Substitutions in a nanobody against a nucleotidyltransferase domain

The target is the nucleotidyltransferase domain-containing protein of Candidatus Nanohalobium constans.

Target sequence: MSELPHRKAFEQFAEQAQKELGDSLDKLFLYGSVACDQQTEQSDVDILAVVEVTDQKEKLRDIAFEIGIQYGISFSPIVKTEKEYEEMKNTVYGREVRSTGELYV

Starting nanobody, numbered sequentially like the target: EVQLQASGGGLVQPGGSLRLSCAASGIRLFALTMSWYRQAPGKQREVVATIKVEGDIDYQDSVEGRFTISRDMAKNTVYLQMNSLKPEDTAVYFCNAEKSKRRSVDYWGQGTQVTVSS

In silico complex, binder last:
């Protein structure tokens, strides 16, 4: 059986992010080609994450990088604070993520 | 928009069984504590069964051994298997999803009627 690792890699990222951040991880979206099951080998795992404080952005980016190396793929994490998310959620980008993405947290 | 859609209620005789379903849309069950509540006529709404994010399950004493809560992550659905039904189980049953106690974010489904009578 041949299947691309992107969704499995995302699920491992989500699990580790929830473990490390707990309630400080406010929202987690998977979007883009992986969410639509249209990924190719060169596709990134597109993520929008919303965190409580700025310091947690780096932690999530580090988790995404490490898991990307583990699976041989790239993540494209966009990480916002709760305030930043409120400011962008109704932009074209924000509405697209909310309407076409999968919300895990 | 997050929605919970409860179904599977009906009329059964004492000793019968029903399986309730709660299908979630707009959110994956990944980080949610899921509960079934019920409200009988003239009574307060009460929790019947809970399955926590980590998988821990808790039941109200009166249903333990007869009811089973479970979830199917692939179908994004939570179930309540109700066996050995009694007239006192008659109620409207609701599903609830709780994201985080600190943030106090809850989602409620519409109720489904369960009636147990001879």
């Amino acid at each position: 059986m041949s299947e691309l690792p992107h969704r499995k890699a995302f699920e491992q990222f989500a699990e580790q992010a929830q473990k490390e951040l707990g309630d400080s991880l406010d929202k987690l979206f998977l979007y883009g080609s992986v969410a639509c099951d249209q990924q190719t080998e060169q596709s990134d795992v597109d993520i929008l994450a919303v965190v409580e404080v700025t310091d947690q952005k780096e932690k999530l980016r580090d988790i995404a990088f490490e898991i990307g190396i583990q699976y041989g793929i790239s993540f494209s994490p966009i990480v916002k604070t709760e305030k930043e998310y409120e400011e962008m959620k109704n932009t074209v980008y924000g509405r697209e993520v909310r309407s076409t993405g999968e919300l895990y947290v | 928009e997050v929605q919970l859609q409860a179904s599977g209620g009906g009329l059964v005789q004492p000793g019968g069984s029903l399986r309730l379903s709660c299908a979630a849309s707009g959110i994956r069950l990944f980080a949610l504590t899921m509960s079934w509540y019920r409200q009988a006529p003239g009574k307060q709404r009460e929790v019947v069964a809970t399955i926590k994010v980590e998988g821990d399950i808790d039941y109200q004493d009166s249903v333990e051994g007869r009811f089973t809560i479970s979830r199917d992550m692939a179908k994004n659905t939570v179930y309540l298997q109700m066996n050995s039904l009694k007239p006192e189980d008659t109620a409207v049953y609701f599903c609830n999803a709780e994201k985080s106690k600190r943030r106090s974010v809850d989602y409620w489904g519409q109720g489904t009627q369960v009636t147990v009578s001879s």

Every structure and binding outcome described here comes from prediction, and none has been measured.

The first variant carries I27F, A31L and K99R. In the starting nanobody, I27 rests on target L103 and A31 on target V105, while K99 hydrogen-bonds to the backbone of target D26, close to the like charge of target K27. Predicted affinity increases, and this becomes the working design. F27 extends to target V105, and L31 adds packing on target Q18 and L25 and a backbone hydrogen bond with V105. R99 forms a salt bridge with target D23 and bonds to the backbone of L25 and D26. Fuller hydrophobic packing and a better placed positive charge may both contribute.

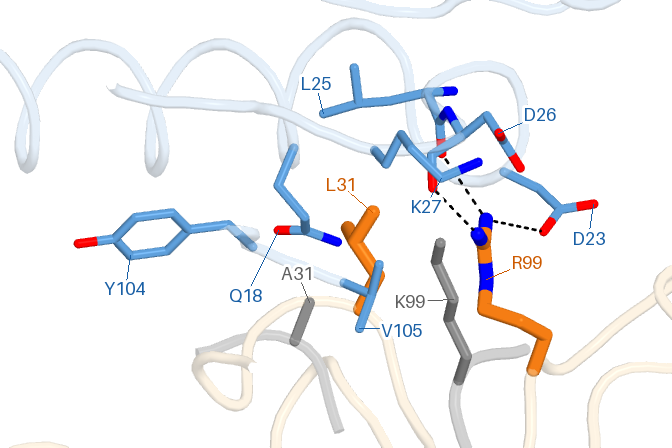
A31L and K99R near target Q18, D23, L25, D26 and V105, with old side chains gray, new ones orange and target residues blue. The close-ups each come from a single predicted structure, whose polar contacts are dashed; the text goes by what most predictions agree on, which may be fewer bonds.

The second variant combines F27L, L31T, R102K and R103Y. Binder F27 and L31 pack on the target's C-terminal end, while R102 forms salt bridges with target D23 and E52, and R103 with target D26 and E82. The predicted effect is strongly negative, and no reliable complex emerges. Reduced packing and the loss of a charge facing acidic residues are plausible causes.

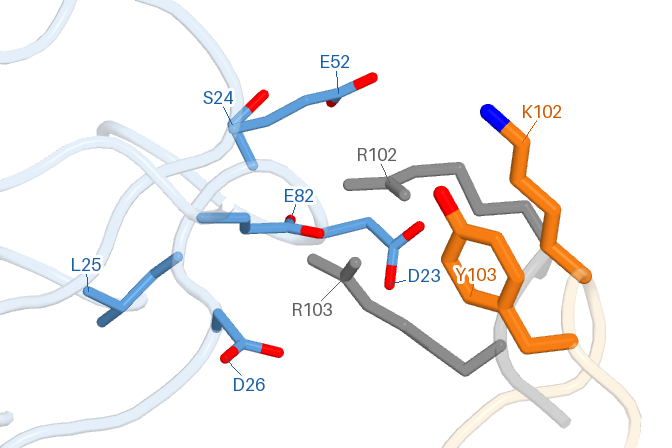
R103Y and R102K overlaid on the earlier pose, near target D23, D26, E52 and E82.

F30W, L31E and L32R alter consecutive CDR1 residues that all touch target V105, with F30 also lying against target A14, L25, L28 and Y104. Predicted affinity decreases sharply, and the nanobody's placement becomes uncertain. Charged side chains probably suit this largely nonpolar patch poorly, and tryptophan may crowd it.

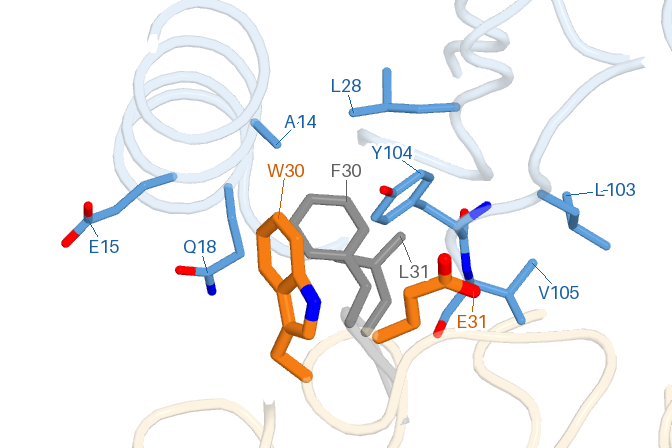
F30W and L31E on the earlier pose, beside target A14, Q18, Y104 and V105.

Next come F27D, L29G and R103N. Binder F27 covers target L103 and V105, L29 only grazes the latter, and R103 pairs with target D26 and E82. The result is a large decrease in predicted affinity, with no dependable structure. Losing both a hydrophobic contact and the salt bridges could explain it, and glycine may loosen the loop.

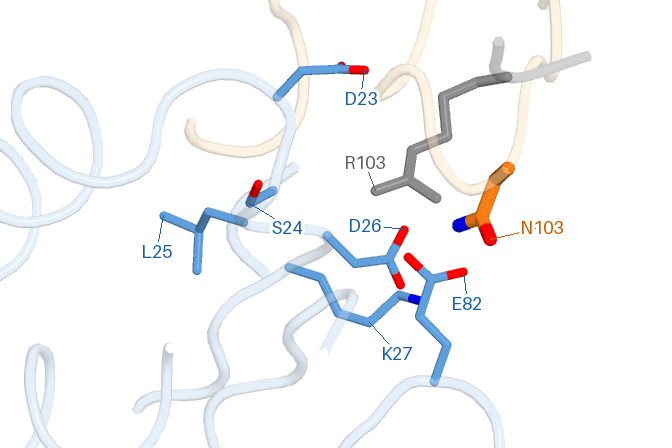
R103N on the earlier pose, near target D23, D26 and E82.

With F27M, L32I, V53T and R102F, all three CDRs change. F27 and L32 touch target V105, V53 touches target Q18, and R102 pairs with target D23 and E52. The predicted effect is strongly negative, and the binding mode is unresolved. Phenylalanine cannot form arginine's salt bridges, although the milder substitutions may also matter.

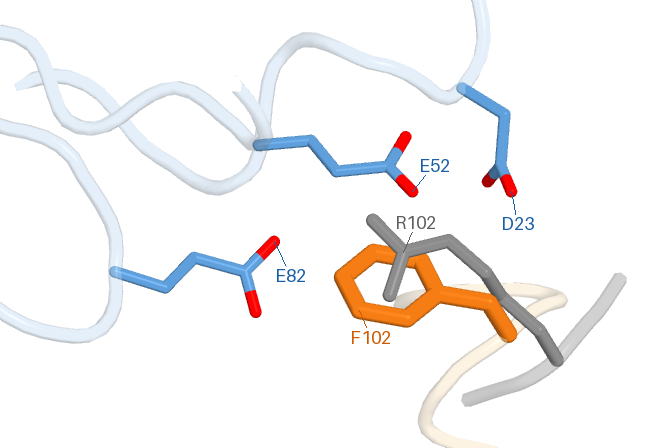
R102F superimposed on the earlier pose, with target D23, E52 and E82.

Another variant introduces F27W, L29T, F30H and R99N. Among the residues replaced, F30 packs between the target's A14 helix and Y104, and R99 engages target D23 and the nearby backbone. Predicted affinity decreases greatly, leaving no trustworthy contacts to inspect. Asparagine is probably too short to stand in for arginine, and histidine makes a packing position more polar.

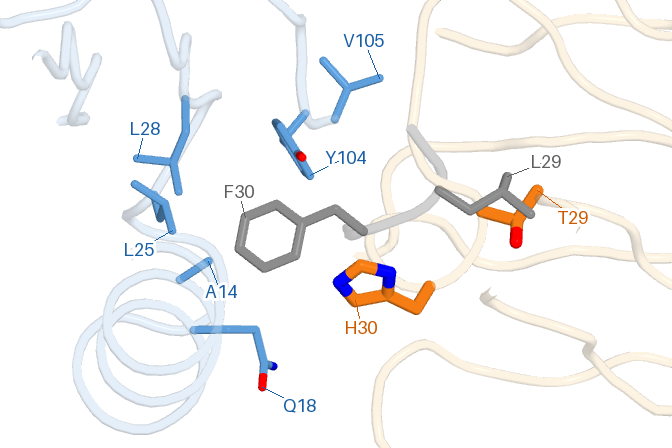
F30H and L29T on the earlier pose, near target A14, L28, Y104 and V105.

L32F, V53N and S100D replace residues that respectively pack on target V105, pack on target Q18 and brush target D23. The predicted effect is large and negative, with no settled arrangement of the chains. The new aspartate may be repelled by target D23, while the other substitutions could disturb packing.

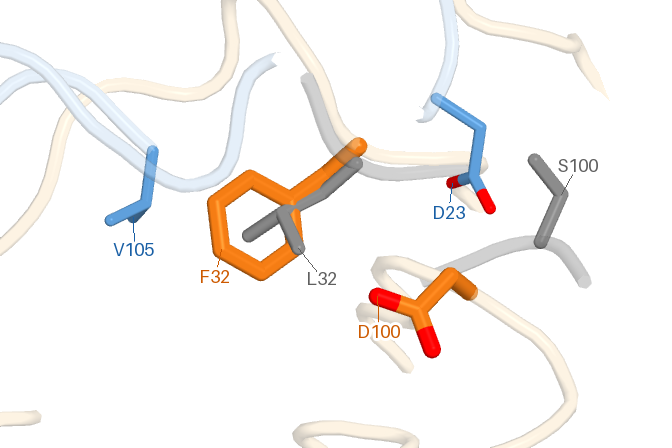
S100D and L32F overlaid on the earlier pose, with target D23 and V105.

The next pair is F30L and R103K. Binder F30 contacts target A14, Q18, L25, L28, Y104 and V105, and R103 forms salt bridges with target D26 and E82. The predicted effect is positive, and both substitutions enter the working design.

The nanobody shifts on the target. L30 lies against target E11, E15 and Y104, while L31 leaves target L25 and gains A14 and E15. K103 has no steady partner, but binder R102 now pairs with target D26 and E82. The smaller leucine may let CDR1 settle better against the helix, though neither substitution is tested alone.

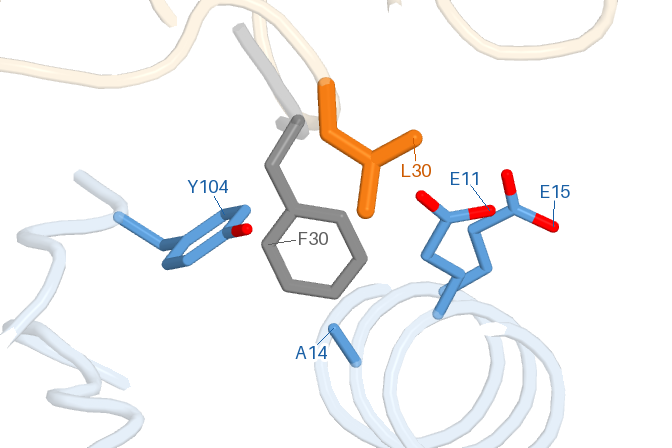
F30L with the old binder laid onto the new pose, beside target E11, A14, E15 and Y104.

F27I, R28N, K101A and Y107F follow. F27 packs on target L103, and R28 lies along target E102 and Y104 with a backbone hydrogen bond to L103. Binder K101 and Y107 make only glancing contact. Predicted affinity decreases steeply, and the complex cannot be modelled with confidence. Shorter side chains at binder positions 27 and 28 may give the pairing with this target strand less support.

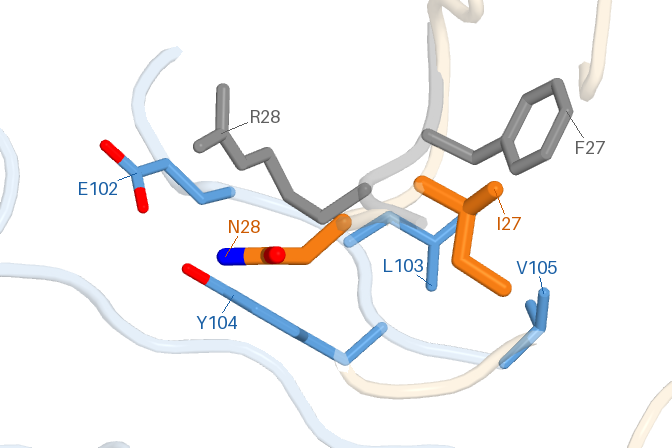
R28N and F27I on the earlier pose, along target E102, L103 and Y104.

A further variant contains F27E, L30H, L31V and K101H. F27 touches target L103, L30 and L31 cover the target helix from E11 to Q18, and K101 skims target G22 and D23. The predicted effect is strongly negative, with no reliable placement. A likely reason is that CDR1 loses hydrophobic surface at several neighboring positions at once.

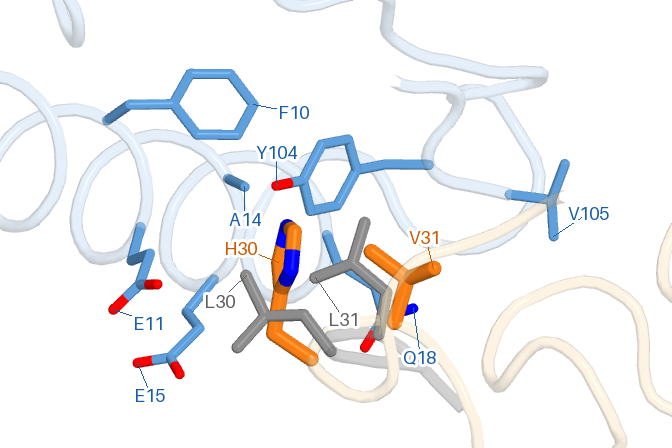
L31V and L30H on the earlier pose, facing target E11, A14, E15 and Q18.

M34L, K101S, R102K and Y107I are then made together. Of the old residues, only R102 is firmly engaged, through salt bridges with target D26, E52 and E82 and a bond to the D23 backbone. Predicted affinity increases, making this the working design. S101 hydrogen-bonds to target D23, K102 packs on the same aspartate, and K103 pairs with target E82. Binder L34 and I107 have no steady contact, and binder R28 now lies near the like charge of target R7. The serine's bond may help, but with the arginine's salt bridges gone, the contacts do not fully explain the gain.

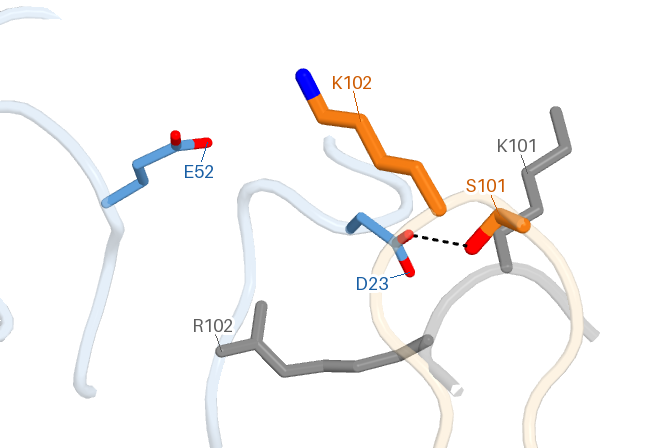
R102K and K101S with the old binder laid onto the new pose, near target D23 and E52.

S101R, K103S and V105T all fall in CDR3, where S101 bonds to target D23, K103 pairs with target E82, and the binder's V105 packs on the target's V105. The predicted effect is negative. None of the new residues holds a steady contact, which probably accounts for the decrease. Even near an acidic surface, an added arginine does not necessarily find a partner.

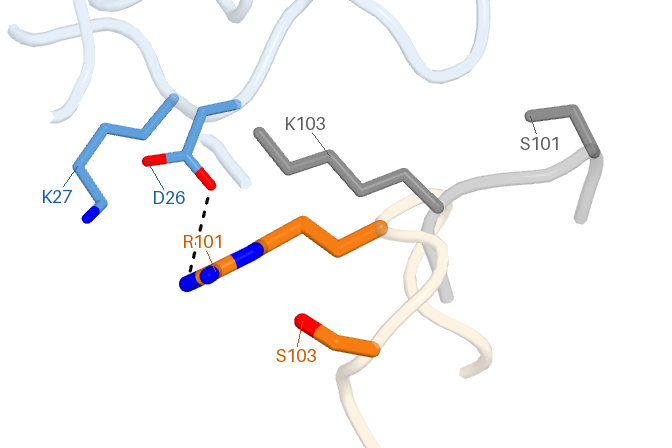
S101R and K103S with the old binder laid onto the new pose, near target D26 and K27.

In CDR1, G26F, R28K and L30F replace a glycine at the edge of target L103, the arginine lying along target E102 to Y104, and the leucine on target E11, E15 and Y104. Predicted affinity decreases sharply. Yet K28 keeps the backbone bond, F30 keeps leucine's partners and F26 remains marginal. Packing is lost between binder position 28 and target L103, and between binder L31 and target Q18. Added bulk may unseat the loop, but these modest changes hardly explain so large an effect.

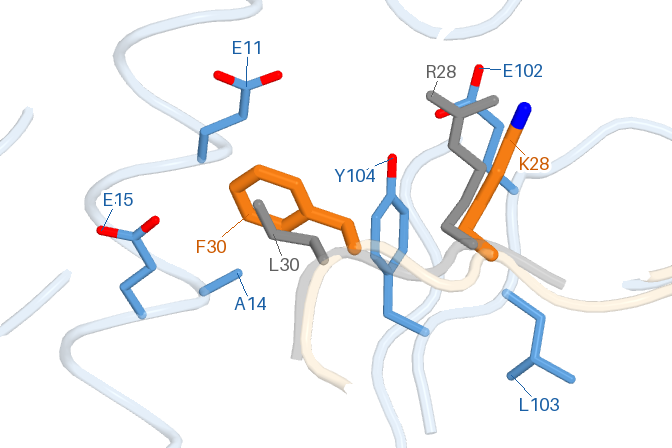
R28K and L30F beside target E11, E15, E102, L103 and Y104.

L31N and S100I alter the leucine that packs on target A14, E15 and Q18 and a serine that just reaches target D23. The predicted effect is strongly negative. N31 hydrogen-bonds to target Q18 but loses A14, I100 finds no stable contact, and R28 stops packing on target L103. The polar bond seems a poor exchange for leucine's nonpolar fit, although S100I may share responsibility.

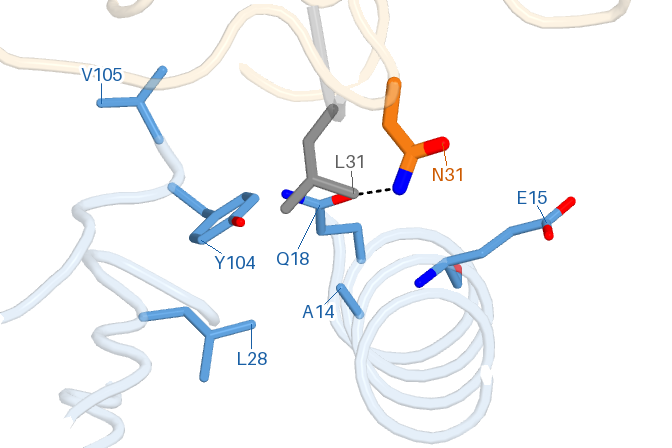
L31N beside target A14, E15 and Q18.

R28S and S101G shorten the side chains that lie along target E102 to Y104 and bond to target D23, respectively. Predicted affinity decreases. S28 retains the backbone bond to target L103 and contact with Y104 but loses the other packing. G101 loses the hydrogen bond, and L30 slips from target E15. Backbone pairing thus survives a small residue, but the lost side-chain contacts probably carry a cost.

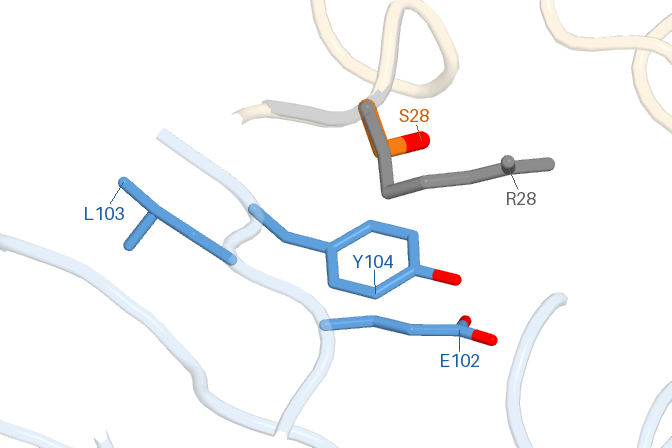
R28S against target E102, L103 and Y104.

The next variant has G26A, L31Y, V53T and R99F. Binder G26 and V53 are peripheral, whereas L31 sits on the target helix and R99 hydrogen-bonds to target Q18 and the backbone of G22, L25 and D26. There is a large decrease in predicted affinity, and no convincing complex. Phenylalanine's side chain cannot donate those bonds, and tyrosine may be too large for leucine's site.

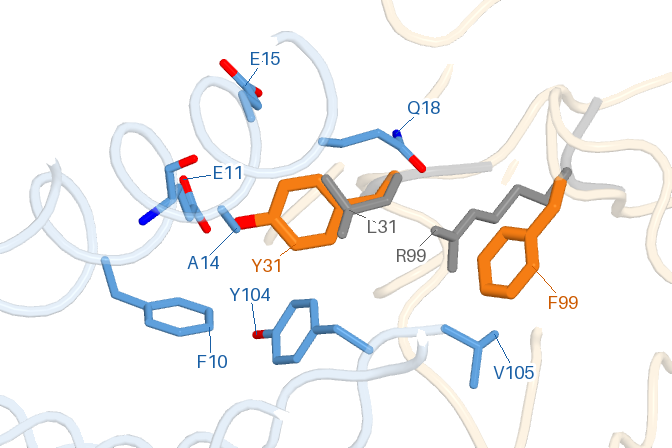
L31Y and R99F on the earlier pose, near target A14, E15, Q18 and V105.

R28M and R99L put nonpolar residues in place of the arginines that engage the target's L103 strand and its backbone from G22 to D26. The predicted effect is strongly negative, and the nanobody's position is uncertain. Loss of the R99 hydrogen bonds is a plausible cause, as is reduced attraction to an acidic surface.

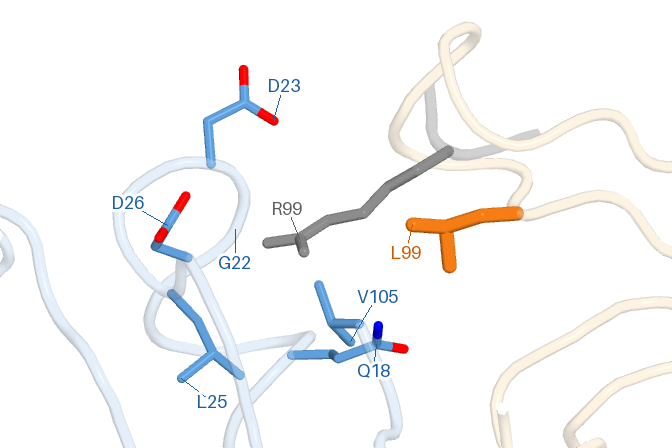
R99L near target Q18, G22, L25 and D26.

R28S, L30V, L32N and S101F affect contacts with, in turn, the target's L103 strand, its helix at E11 and E15, its V105 and its D23. Predicted affinity decreases greatly, with no well-defined binding mode. R28S accompanies a smaller decrease when paired with S101G, so poorer packing at binder positions 30 and 32, or bulk at 101, probably adds to the loss.

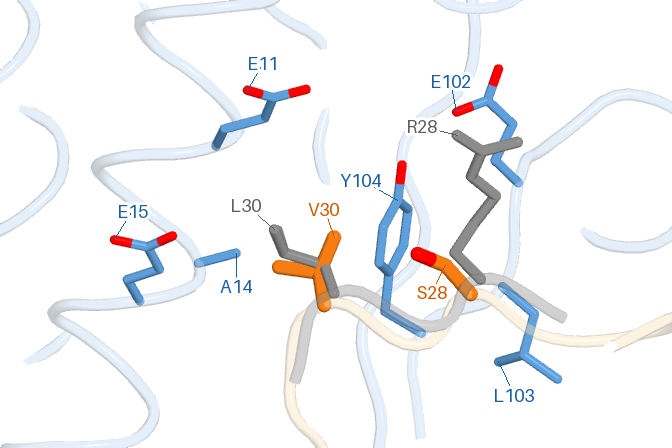
R28S and L30V with target E11, E15, L103 and Y104.

R28K, L30P, L31V and R99Y replace the arginine on the target strand, both leucines on the target helix and the arginine bonded to the backbone around target L25. The predicted effect is strongly negative, and the modelled complex is unreliable. Proline may distort CDR1, valine has less reach than leucine, and tyrosine is unlikely to reproduce arginine's hydrogen bonds.

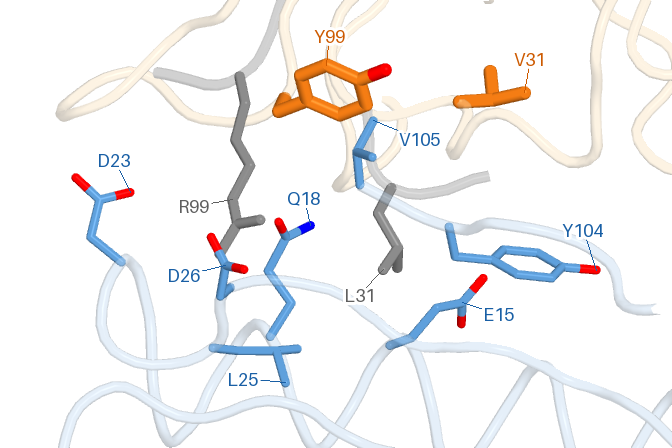
R99Y and L31V on the earlier pose, near target Q18, D23, L25 and D26.

The best design overall is the working design carrying I27F, F30L, A31L, M34L, K99R, K101S, R102K, R103K and Y107I. Its predicted affinity is far higher than that of the starting nanobody, and its interface is modelled with confidence.

Its sequence is: EVQLQASGGGLVQPGGSLRLSCAASGFRLLLLTLSWYRQAPGKQREVVATIKVEGDIDYQDSVEGRFTISRDMAKNTVYLQMNSLKPEDTAVYFCNAERSSKKSVDIWGQGTQVTVSS

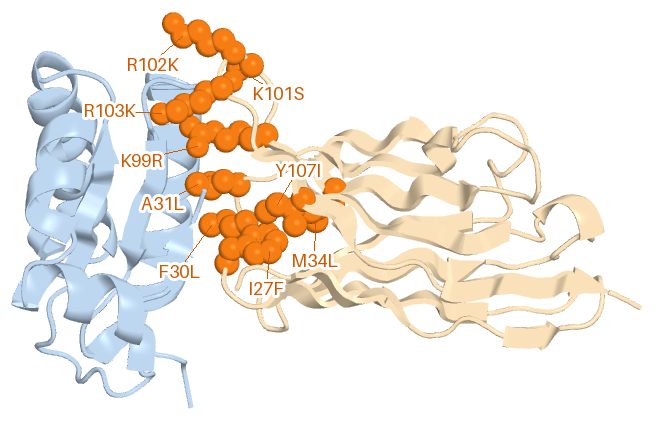
The whole final complex, with the target pale blue, the binder pale orange and side chains that differ from the start as orange spheres.

Against this target, the predictions favor a largely hydrophobic CDR1 and a polar, positively charged CDR3, although every variant changes several residues and individual preferences remain inferences. In CDR1 they favor arginine at 28, lying along target E102 to Y104 while its backbone pairs with L103. Leucines at binder positions 30 and 31 cover the target helix from E11 to Q18, with binder F27 on target L103 and binder L32 on target V105.

In CDR3 they favor arginine at 99, donating hydrogen bonds to target Q18 and the backbone of G22, L25 and D26. Supporting it are a small hydrogen-bonding residue at 101 for target D23, lysines at 102 and 103 near target D23 and E82, and valine at 105 against the target's terminal valine. Extra salt bridges do not by themselves mean higher predicted affinity. The predictions disfavor variants that put polar or charged residues at binder positions 27 and 30 to 32, exchange those leucines for aromatic or shorter side chains, bring an acid near target D23, or replace R99 with an uncharged residue.